Client: The target is a CARD domain-containing protein from Atlantic cod, Gadus morhua, possibly just one domain of it: MRRERMGVLPLRPLCLWNMAAGAKLRGELRRIRSEFVERVSGPVIKGLVDDLWQQKVFSTEEKDYVIEDQKSKADQARRLIDMVMGKGERASQAMIDSMKKRDEHLCSTLGLMSSLAGVGELLP

The starting design is a 79-residue minibinder: NPPLSPEEREERIAELEEQMAEVFEEAVRLNRRYRRMIRRAAAAGNPELVRRLRAERRRELARHHRRLQALAARLEAVQ

In silico complex, binder last:
């Protein structure tokens, strides 16, 4: 059974290193979830959602679901991080990259400033 | 075995993913150590040592890759 979809080329069999890198990224989000929800600002939440939408990680419907005006900031943050963790490694990487860009101080507080090596670092 | 609740399945997935992340991090750390040793050996003009260190690195990464294979199979079985 084949899986296809990198846009330009069909996916080859999934590299185990890619799976492991994705597991690390989801684990990082899982580790920081509670503190992220507690500390993240409303403007940063909206920026993260916009970034993920621009990168096609979120559909327009998913974006609207997260930033539903009647929900508290904490509920929006929970929706955001939980949806990202449910989407796989690319989504987790995109969120972490966006967080570093939009709120470096928060990332430092959460312990996310360490370099996370990509699979390319392990391959010749 | 009895079916896992959705919450139990998610916990099992998280546990397996933590183990996979550990193997990945170990591989990254050992690769960085080998890169440093290889750079030093090359700077010292020691091509035999460079070749030996590259071979050792390949063997260590292959071991970690096999551990990932076992973990990935367990993860697939839960999902």
């Amino acid at each position: 059974m084949r899986r296809e979809r990198m846009g330009v080329l069909p996916l080859r069999p999934l590299c185990l290193w890619n799976m492991a890198a994705g597991a690390k990224l989801r684990g990082e989000l899982r580790r920081i979830r509670s503190e992220f929800v507690e500390r993240v600002s409303g403007p940063v939440i909206k920026g993260l959602v916009d970034d993920l939408w621009q990168q096609k990680v979120f559909s327009t419907e998913e974006k609207d679901y997260v930033i539903e005006d009647q929900k508290s900031k904490a509920d929006q943050a929970r929706r955001l991080i939980d949806m990202v963790m449910g989407k796989g490694e690319r989504a987790s990487q995109a969120m972490i990259d966006s967080m570093k860009k939009r709120d470096e101080h928060l990332c430092s507080t959460l312990g996310l400033m360490s370099s996370l090596a990509g699979v390319g670092e392990l391959l010749p | 075995n009895p079916p896992l609740s959705p919450e139990e399945r998610e916990e099992r997935i998280a546990e397996l993913e933590e183990q996979m992340a550990e193997v990945f991090e170990e591989a990254v750390r050992l690769n960085r150590r080998y890169r440093r040793m290889i750079r030093r050996a090359a700077a010292a003009g020691n091509p035999e040592l460079v070749r030996r260190l590259r071979a050792e690195r390949r063997r260590e990464l292959a071991r970690h890759h096999r551990r990932l294979q076992a973990l990935a199979a367990r993860l697939e079985a839960v999902q």

How does it sit?

Consultant: All structures and binding effects here are computed, not measured. Two binder helices meet the target. On the first, Glu17 forms salt bridges with target Arg26 and Arg30, Glu25 with target Lys24, and Arg32 and Arg35 with target Glu121. Between these charges, binder Met20, Phe24 and Val28 cover a nonpolar patch including target Trp17, Ala20 and Leu122. On the second helix, His65 and Leu68 rest against target Leu16 and Trp17.

Client: Is the A14I, E25D, R74Q variant worse at binding than the starting design?

Consultant: No, it's predicted to be better, and becomes the reference, the design to build on. Binder Ile14 offers target Arg30 more hydrocarbon than alanine does, and the shorter Asp25 keeps the salt bridge to target Lys24. Binder position 74 has no stable contact either way. No single mutation can take the credit.

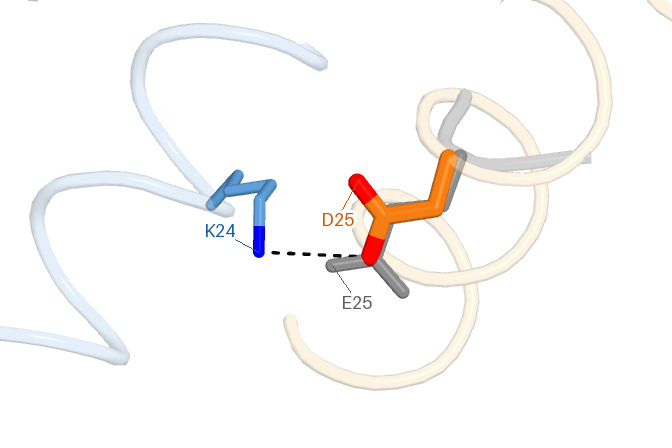
E25D beside target Lys24, the old binder overlaid on the new pose, with old side chain gray, new orange and target residues blue. Only one of the repeated predictions is pictured each time, with dashes for its possible hydrogen bonds; the text goes by what most predictions agree on, which may be fewer bonds.

Client: Would A21I, D25S and V28L be a gain or a loss?

Consultant: A large predicted loss. Binder Ser25 gives up the salt bridge and only grazes target Lys24. Ile21 adds contact with target Ala23, while Leu28 trades target Ala117 for Gly118 and Glu121. The lost charge pair or crowding could be responsible.

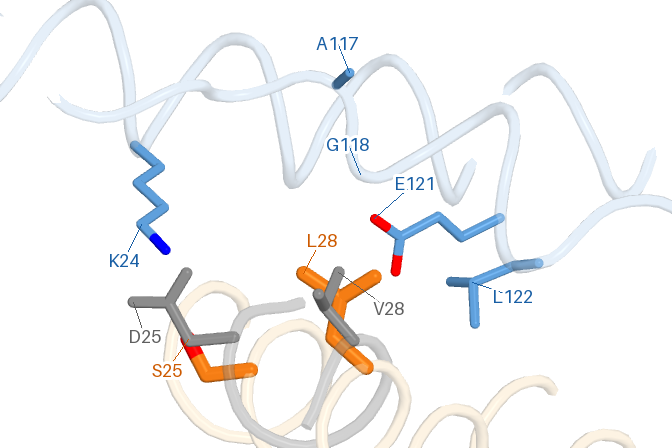
V28L and D25S with target Lys24, Ala117, Gly118, Glu121 and Leu122.

Client: Does the R32A, L68A, A72F variant bind more tightly or more loosely than the reference?

Consultant: More loosely in the prediction, and in a different pose. Binder Ala68 loses leucine's hold on target Leu16, Trp17 and Ala20, and Ala32 cannot pair with target Glu121. Ala32 now meets target Glu61, and Phe72 target Met85. Removing nonpolar support may let the binder relocate.

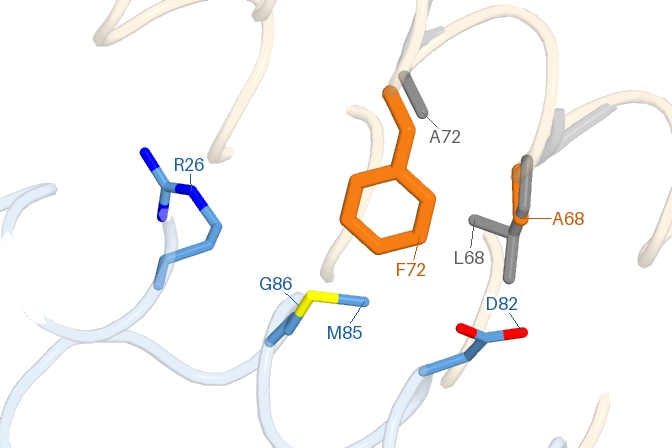
A72F and L68A with target Arg26, Asp82, Met85 and Gly86, the old binder overlaid on the new pose.

Client: What happens to binding with D25W and A77F?

Consultant: It likely falls sharply. Binder Trp25 only brushes target Lys24 and Ala117, and the salt bridge is gone. Position 77 stays clear of the target, so I suspect the bulky ring replacing a charged partner for the lysine.

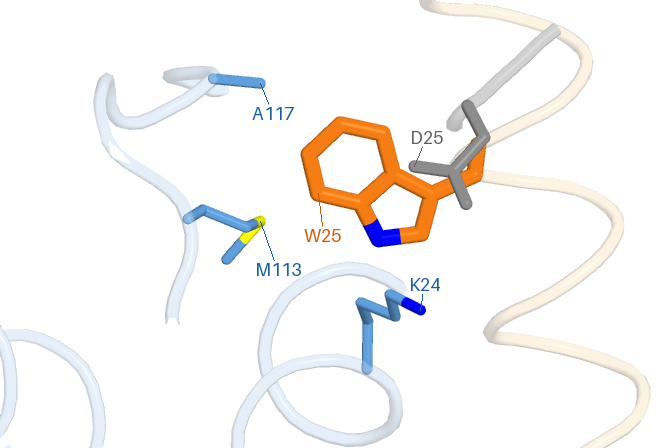
D25W with target Lys24, Met113 and Ala117.

Client: Is the N31G, R32S variant worse than the reference?

Consultant: No, they're predicted to be comparable, so the reference stays. Binder Gly31 loses a hydrogen bond to target Glu121's backbone and contact with Leu122, and Ser32 replaces its salt bridge to Glu121 with a hydrogen bond. Binder Arg57 picks up backbone hydrogen bonds to target Glu121 and Leu123, perhaps compensating.

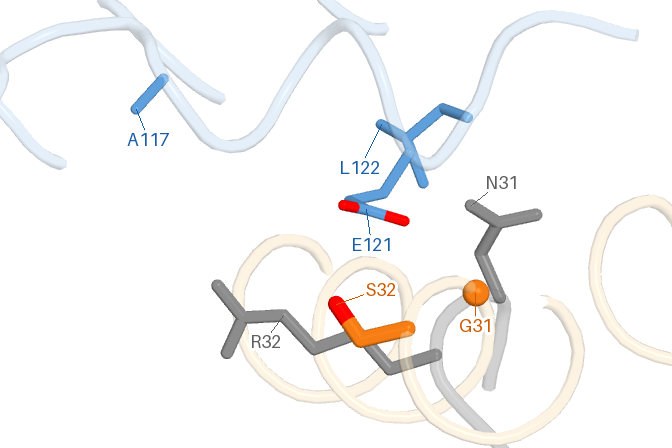
R32S and N31G with target Ala117, Glu121 and Leu122.

Client: Would D25S, V28A and L68F be a gain or a loss?

Consultant: A large computed loss, with no reliable placement of the binder. Judging from the reference, Ser25 drops the charge facing target Lys24, Ala28 offers less to target Leu122, and Phe68 may crowd target Leu16 and Trp17.

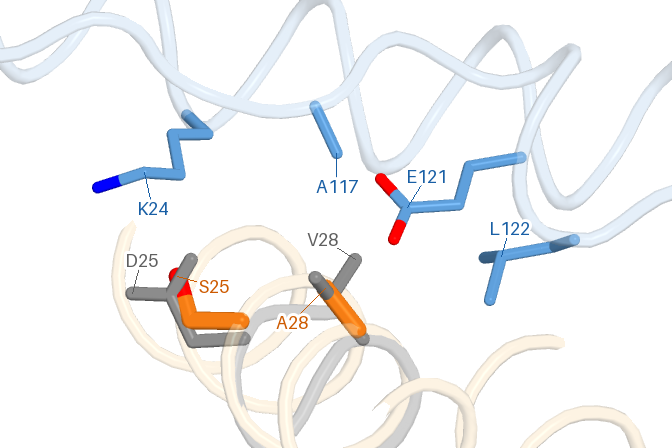
V28A and D25S overlaid on the earlier pose, with target Lys24, Ala117, Glu121 and Leu122.

Client: Does E17K, L68Y, A77G bind more tightly or more loosely?

Consultant: Far more loosely, by prediction, and the pose is too uncertain to read. Binder Lys17 would put a positive charge where glutamate pairs with target Arg26 and Arg30. Tyr68 again brings a ring to the leucine's site, and Gly77 could weaken its helix.

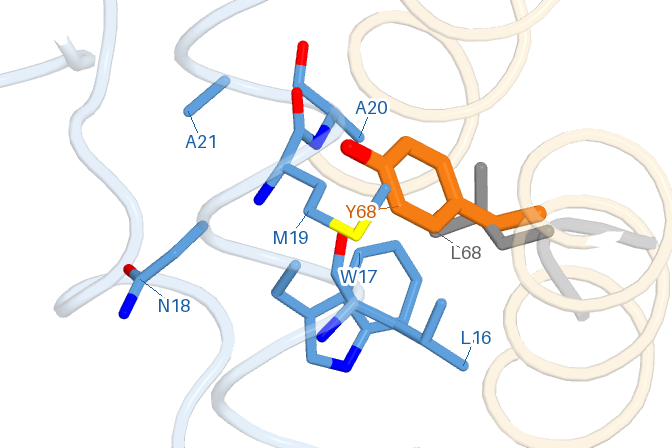
L68Y overlaid on the earlier pose, with target Leu16, Trp17 and Ala20 among the residues drawn.

Client: What happens with D25Q and V28M?

Consultant: Binding likely stays put. Binder Gln25 hydrogen-bonds to target Lys24, suggesting that a neutral partner can replace the salt bridge. Flexible Met28 keeps target Leu122 and exchanges Ala117 for Gly118. Binder Arg32 also loses its salt bridge to target Glu121, without evident net cost.

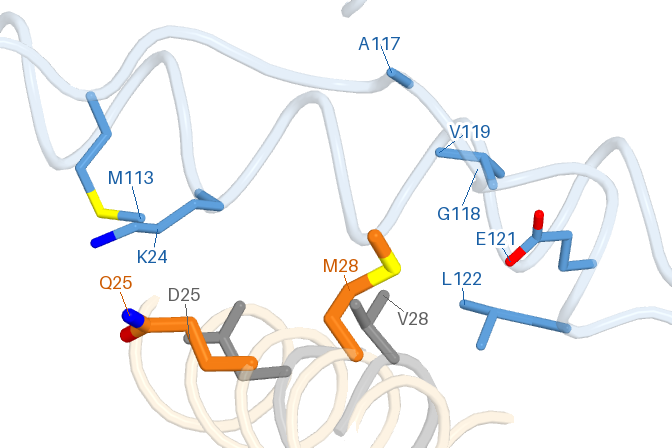
V28M and D25Q with target Lys24, Ala117, Gly118 and Leu122.

Client: Is the F24T, V28G, A77E variant worse than the reference?

Consultant: Yes, predicted to be much worse, with no dependable pose. In the reference, binder Phe24 and Val28 together cover target Ala20, Ala21, Val119 and Leu122. Threonine and glycine probably leave that surface underfilled. Position 77 has no steady contact to lose.

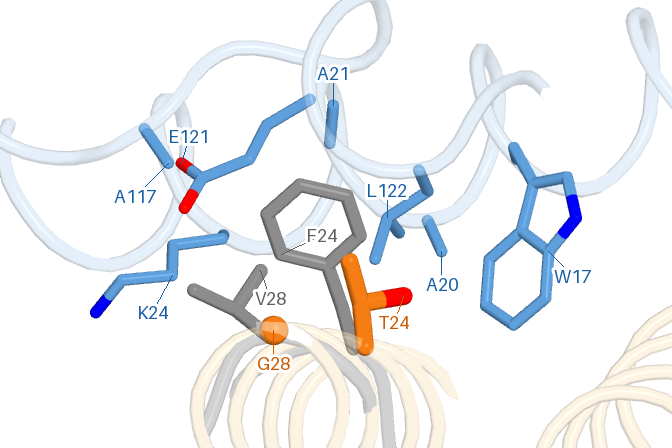
F24T and V28G overlaid on the earlier pose, with target Trp17, Ala20, Ala21 and Leu122.

Client: Would A21W and V28I be a gain or a loss?

Consultant: A large loss is expected. Binder Trp21 touches target Lys24, as alanine does, but Asp25 stops packing against that lysine. Ile28 keeps target Leu122 and loses Ala117. Both variants enlarging position 21 fare badly, hinting at limited room, though both also alter position 28.

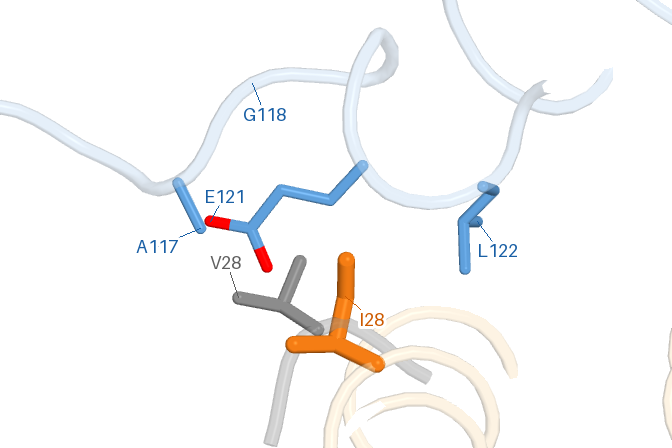
V28I with target Ala117, Gly118, Glu121 and Leu122.

Client: Does R32Q with E76K bind more tightly or more loosely?

Consultant: Neither; it's modelled to bind about as well. Binder Gln32 loses the salt bridge and only skims target Gly118 and Glu121, while position 76 remains off the interface. That bridge again looks dispensable, perhaps because binder Arg35 also pairs with Glu121.

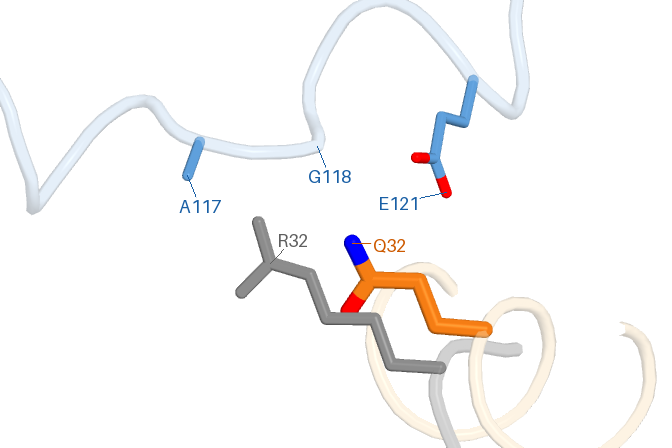
R32Q with target Ala117, Gly118 and Glu121.

Client: What happens with H65E, L68M and A73F?

Consultant: Binding likely holds level. Binder Glu65 loses histidine's backbone hydrogen bond to target Pro13 and its contact with Leu16. Met68 preserves leucine's contacts with target Leu16, Trp17 and Ala20, and Phe73 newly reaches target Val8. Losses and gains may cancel.

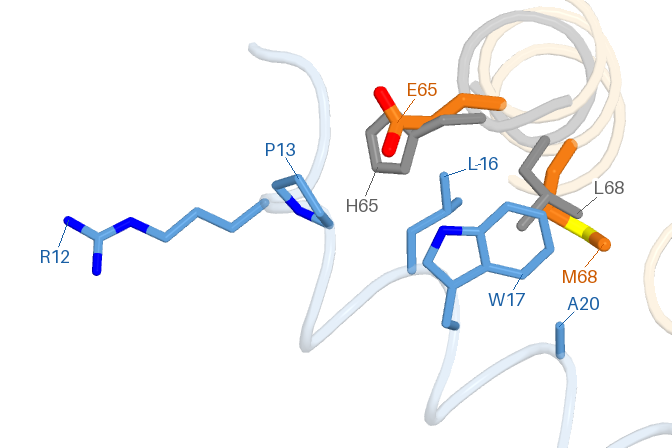
H65E and L68M with target Pro13, Leu16, Trp17 and Ala20.

Client: Is the F24L, H65Y variant worse than the reference?

Consultant: No, it's predicted to be better, and becomes the new reference. Binder Leu24 keeps target Ala20, Ala21 and Val119 but releases Lys24 and Leu122. Tyr65 still lies against target Leu16 and Trp17, and hydrogen-bonds to the backbone of Leu16 instead of Pro13. Binder Val28 shifts from target Ala117 to Gly118 and Val119. The smaller leucine may let the helix settle, or tyrosine may fit better; the two aren't separated.

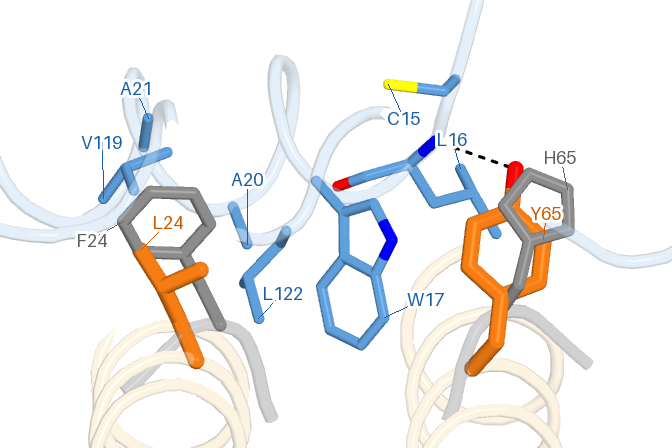
F24L and H65Y with target Leu16, Trp17, Ala20, Ala21, Val119 and Leu122.

Client: Would L24I, L61M and A72F be a gain or a loss?

Consultant: A large predicted loss. Binder Ile24 trades target Ala21 for Trp17 and Leu122. Met61 only brushes target Leu122, which leucine packs against, and Phe72 presses on target Leu16 and Met19. The contacts don't explain so large a drop, though isoleucine, like threonine earlier, branches near the backbone and may fit position 24 poorly.

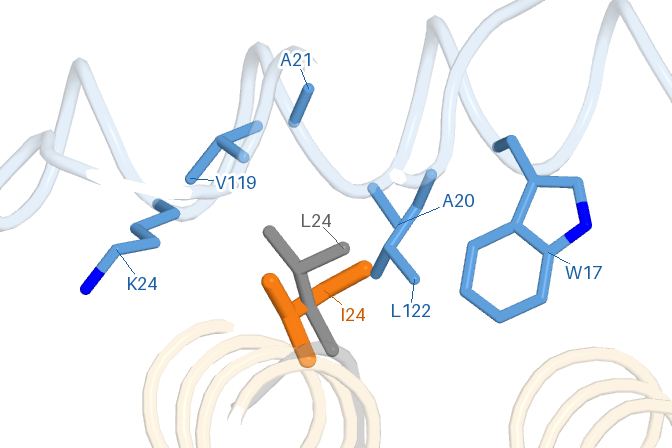
L24I with target Trp17, Ala20, Ala21, Val119 and Leu122.

Client: Does E17F with L61Q bind more tightly or more loosely?

Consultant: More loosely, the prediction says. Binder Phe17 retains target Ala23 but forfeits the salt bridges to Arg26 and Arg30. Polar Gln61 hardly meets target Leu122, and binder Asn31 loses that contact too. Either mutation could be costly.

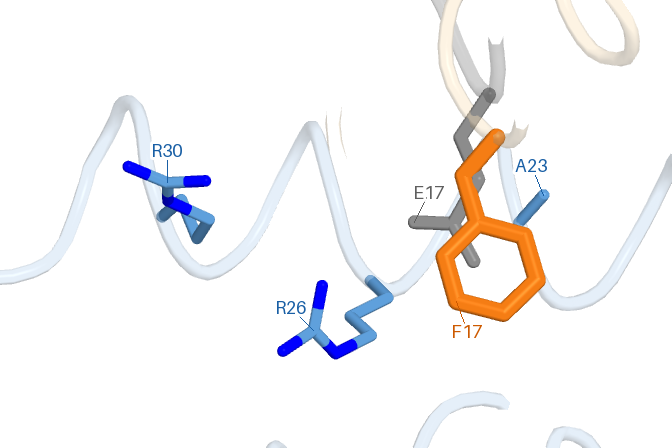
E17F with target Ala23, Arg26 and Arg30.

Client: What happens with A27M and A73Q?

Consultant: Binding likely stays where it is. Binder Met27 keeps target Trp17 and adds Leu122, but binder Leu68 loses Trp17 and Leu24 loses target Ala21. Gln73 merely grazes target Pro10. The extra bulk seems to redistribute packing without improving it.

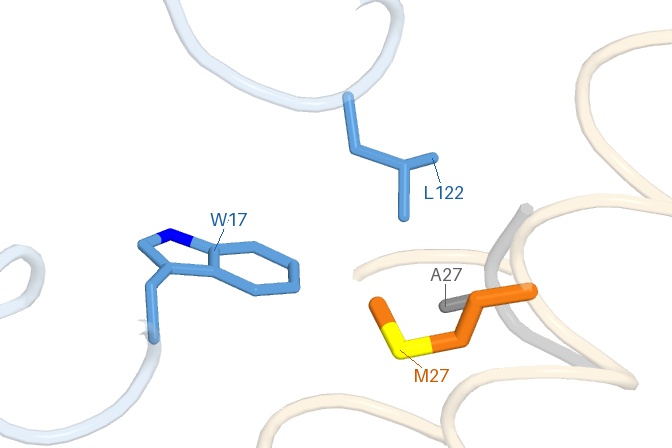
A27M with target Trp17 and Leu122.

Client: Is the D25N, Q69N variant worse than the reference?

Consultant: No, they're computed to be comparable. Binder Asn25 replaces the salt bridge to target Lys24 with a hydrogen bond, as glutamine does. The shorter Asn69 still reaches target Leu16.

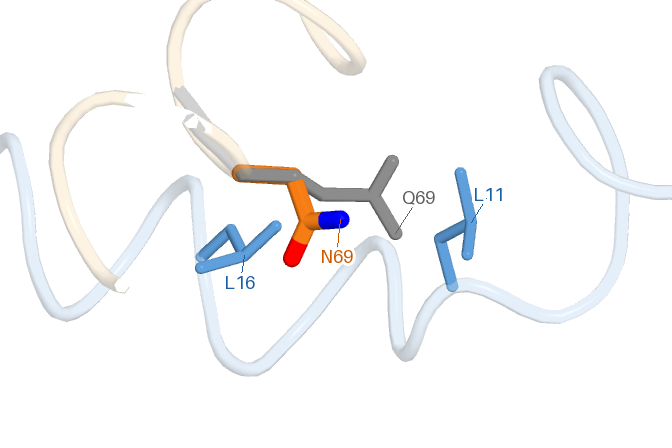
Q69N with target Leu11 and Leu16, the old binder overlaid on the new pose.

Client: Would R36G, A62M and A73Q be a gain or a loss?

Consultant: Neither one, by prediction. None of these binder positions touches the target consistently, before or after, which probably explains it.

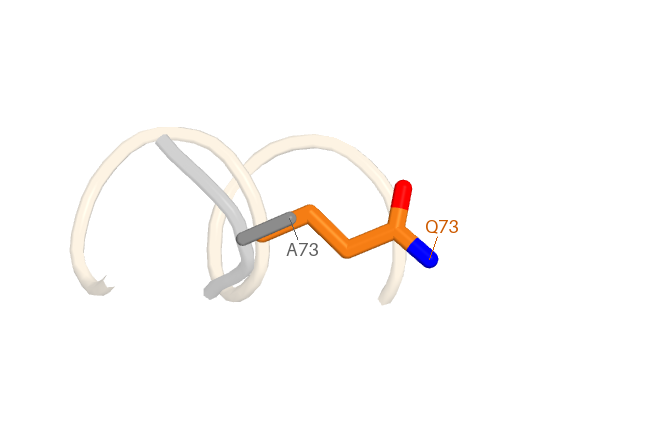
A73Q, with no target residue near enough to draw.

Client: Which design comes out best?

Consultant: The one carrying A14I, E25D, R74Q, F24L and H65Y. It is predicted to bind far better than the start, with a confidently modelled interface: NPPLSPEEREERIIELEEQMAEVLDEAVRLNRRYRRMIRRAAAAGNPELVRRLRAERRRELARHYRRLQALAAQLEAVQ

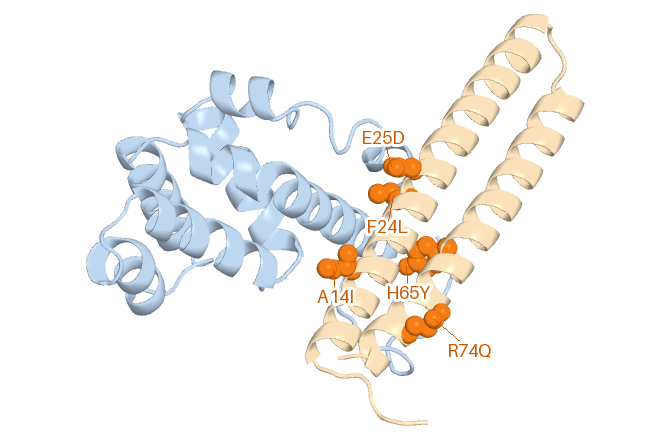
The final complex, target pale blue and binder pale orange, with side chains changed from the start as orange spheres.

Client: So what does this target want from a binder?

Consultant: The predictions favor a nonpolar center with polar partners at its edges, though every variant combines mutations, so individual preferences are inferred. In the center, they favor binder Leu24 on target Ala20, Ala21 and Val119; valine or methionine at 28 and leucine at 61 against target Leu122; and Tyr65, with leucine or methionine at 68, over target Leu16 and Trp17. Binder Met20 keeps covering target Met19 and Ala20.

At the edges, they favor Glu17 facing target Arg26 and Arg30, with Ile14 alongside, and an acid or amide at 25 for target Lys24. Binder Arg35 pairs with target Glu121, while Arg32 appears replaceable.

They disfavor losing the acid at binder position 17, bulk at 21, serine or tryptophan at 25, threonine or isoleucine at 24, and phenylalanine at 72. Shrinking 28 or 68, placing leucine or isoleucine at 28, or putting a ring at 68 also accompanies weaker predicted binding.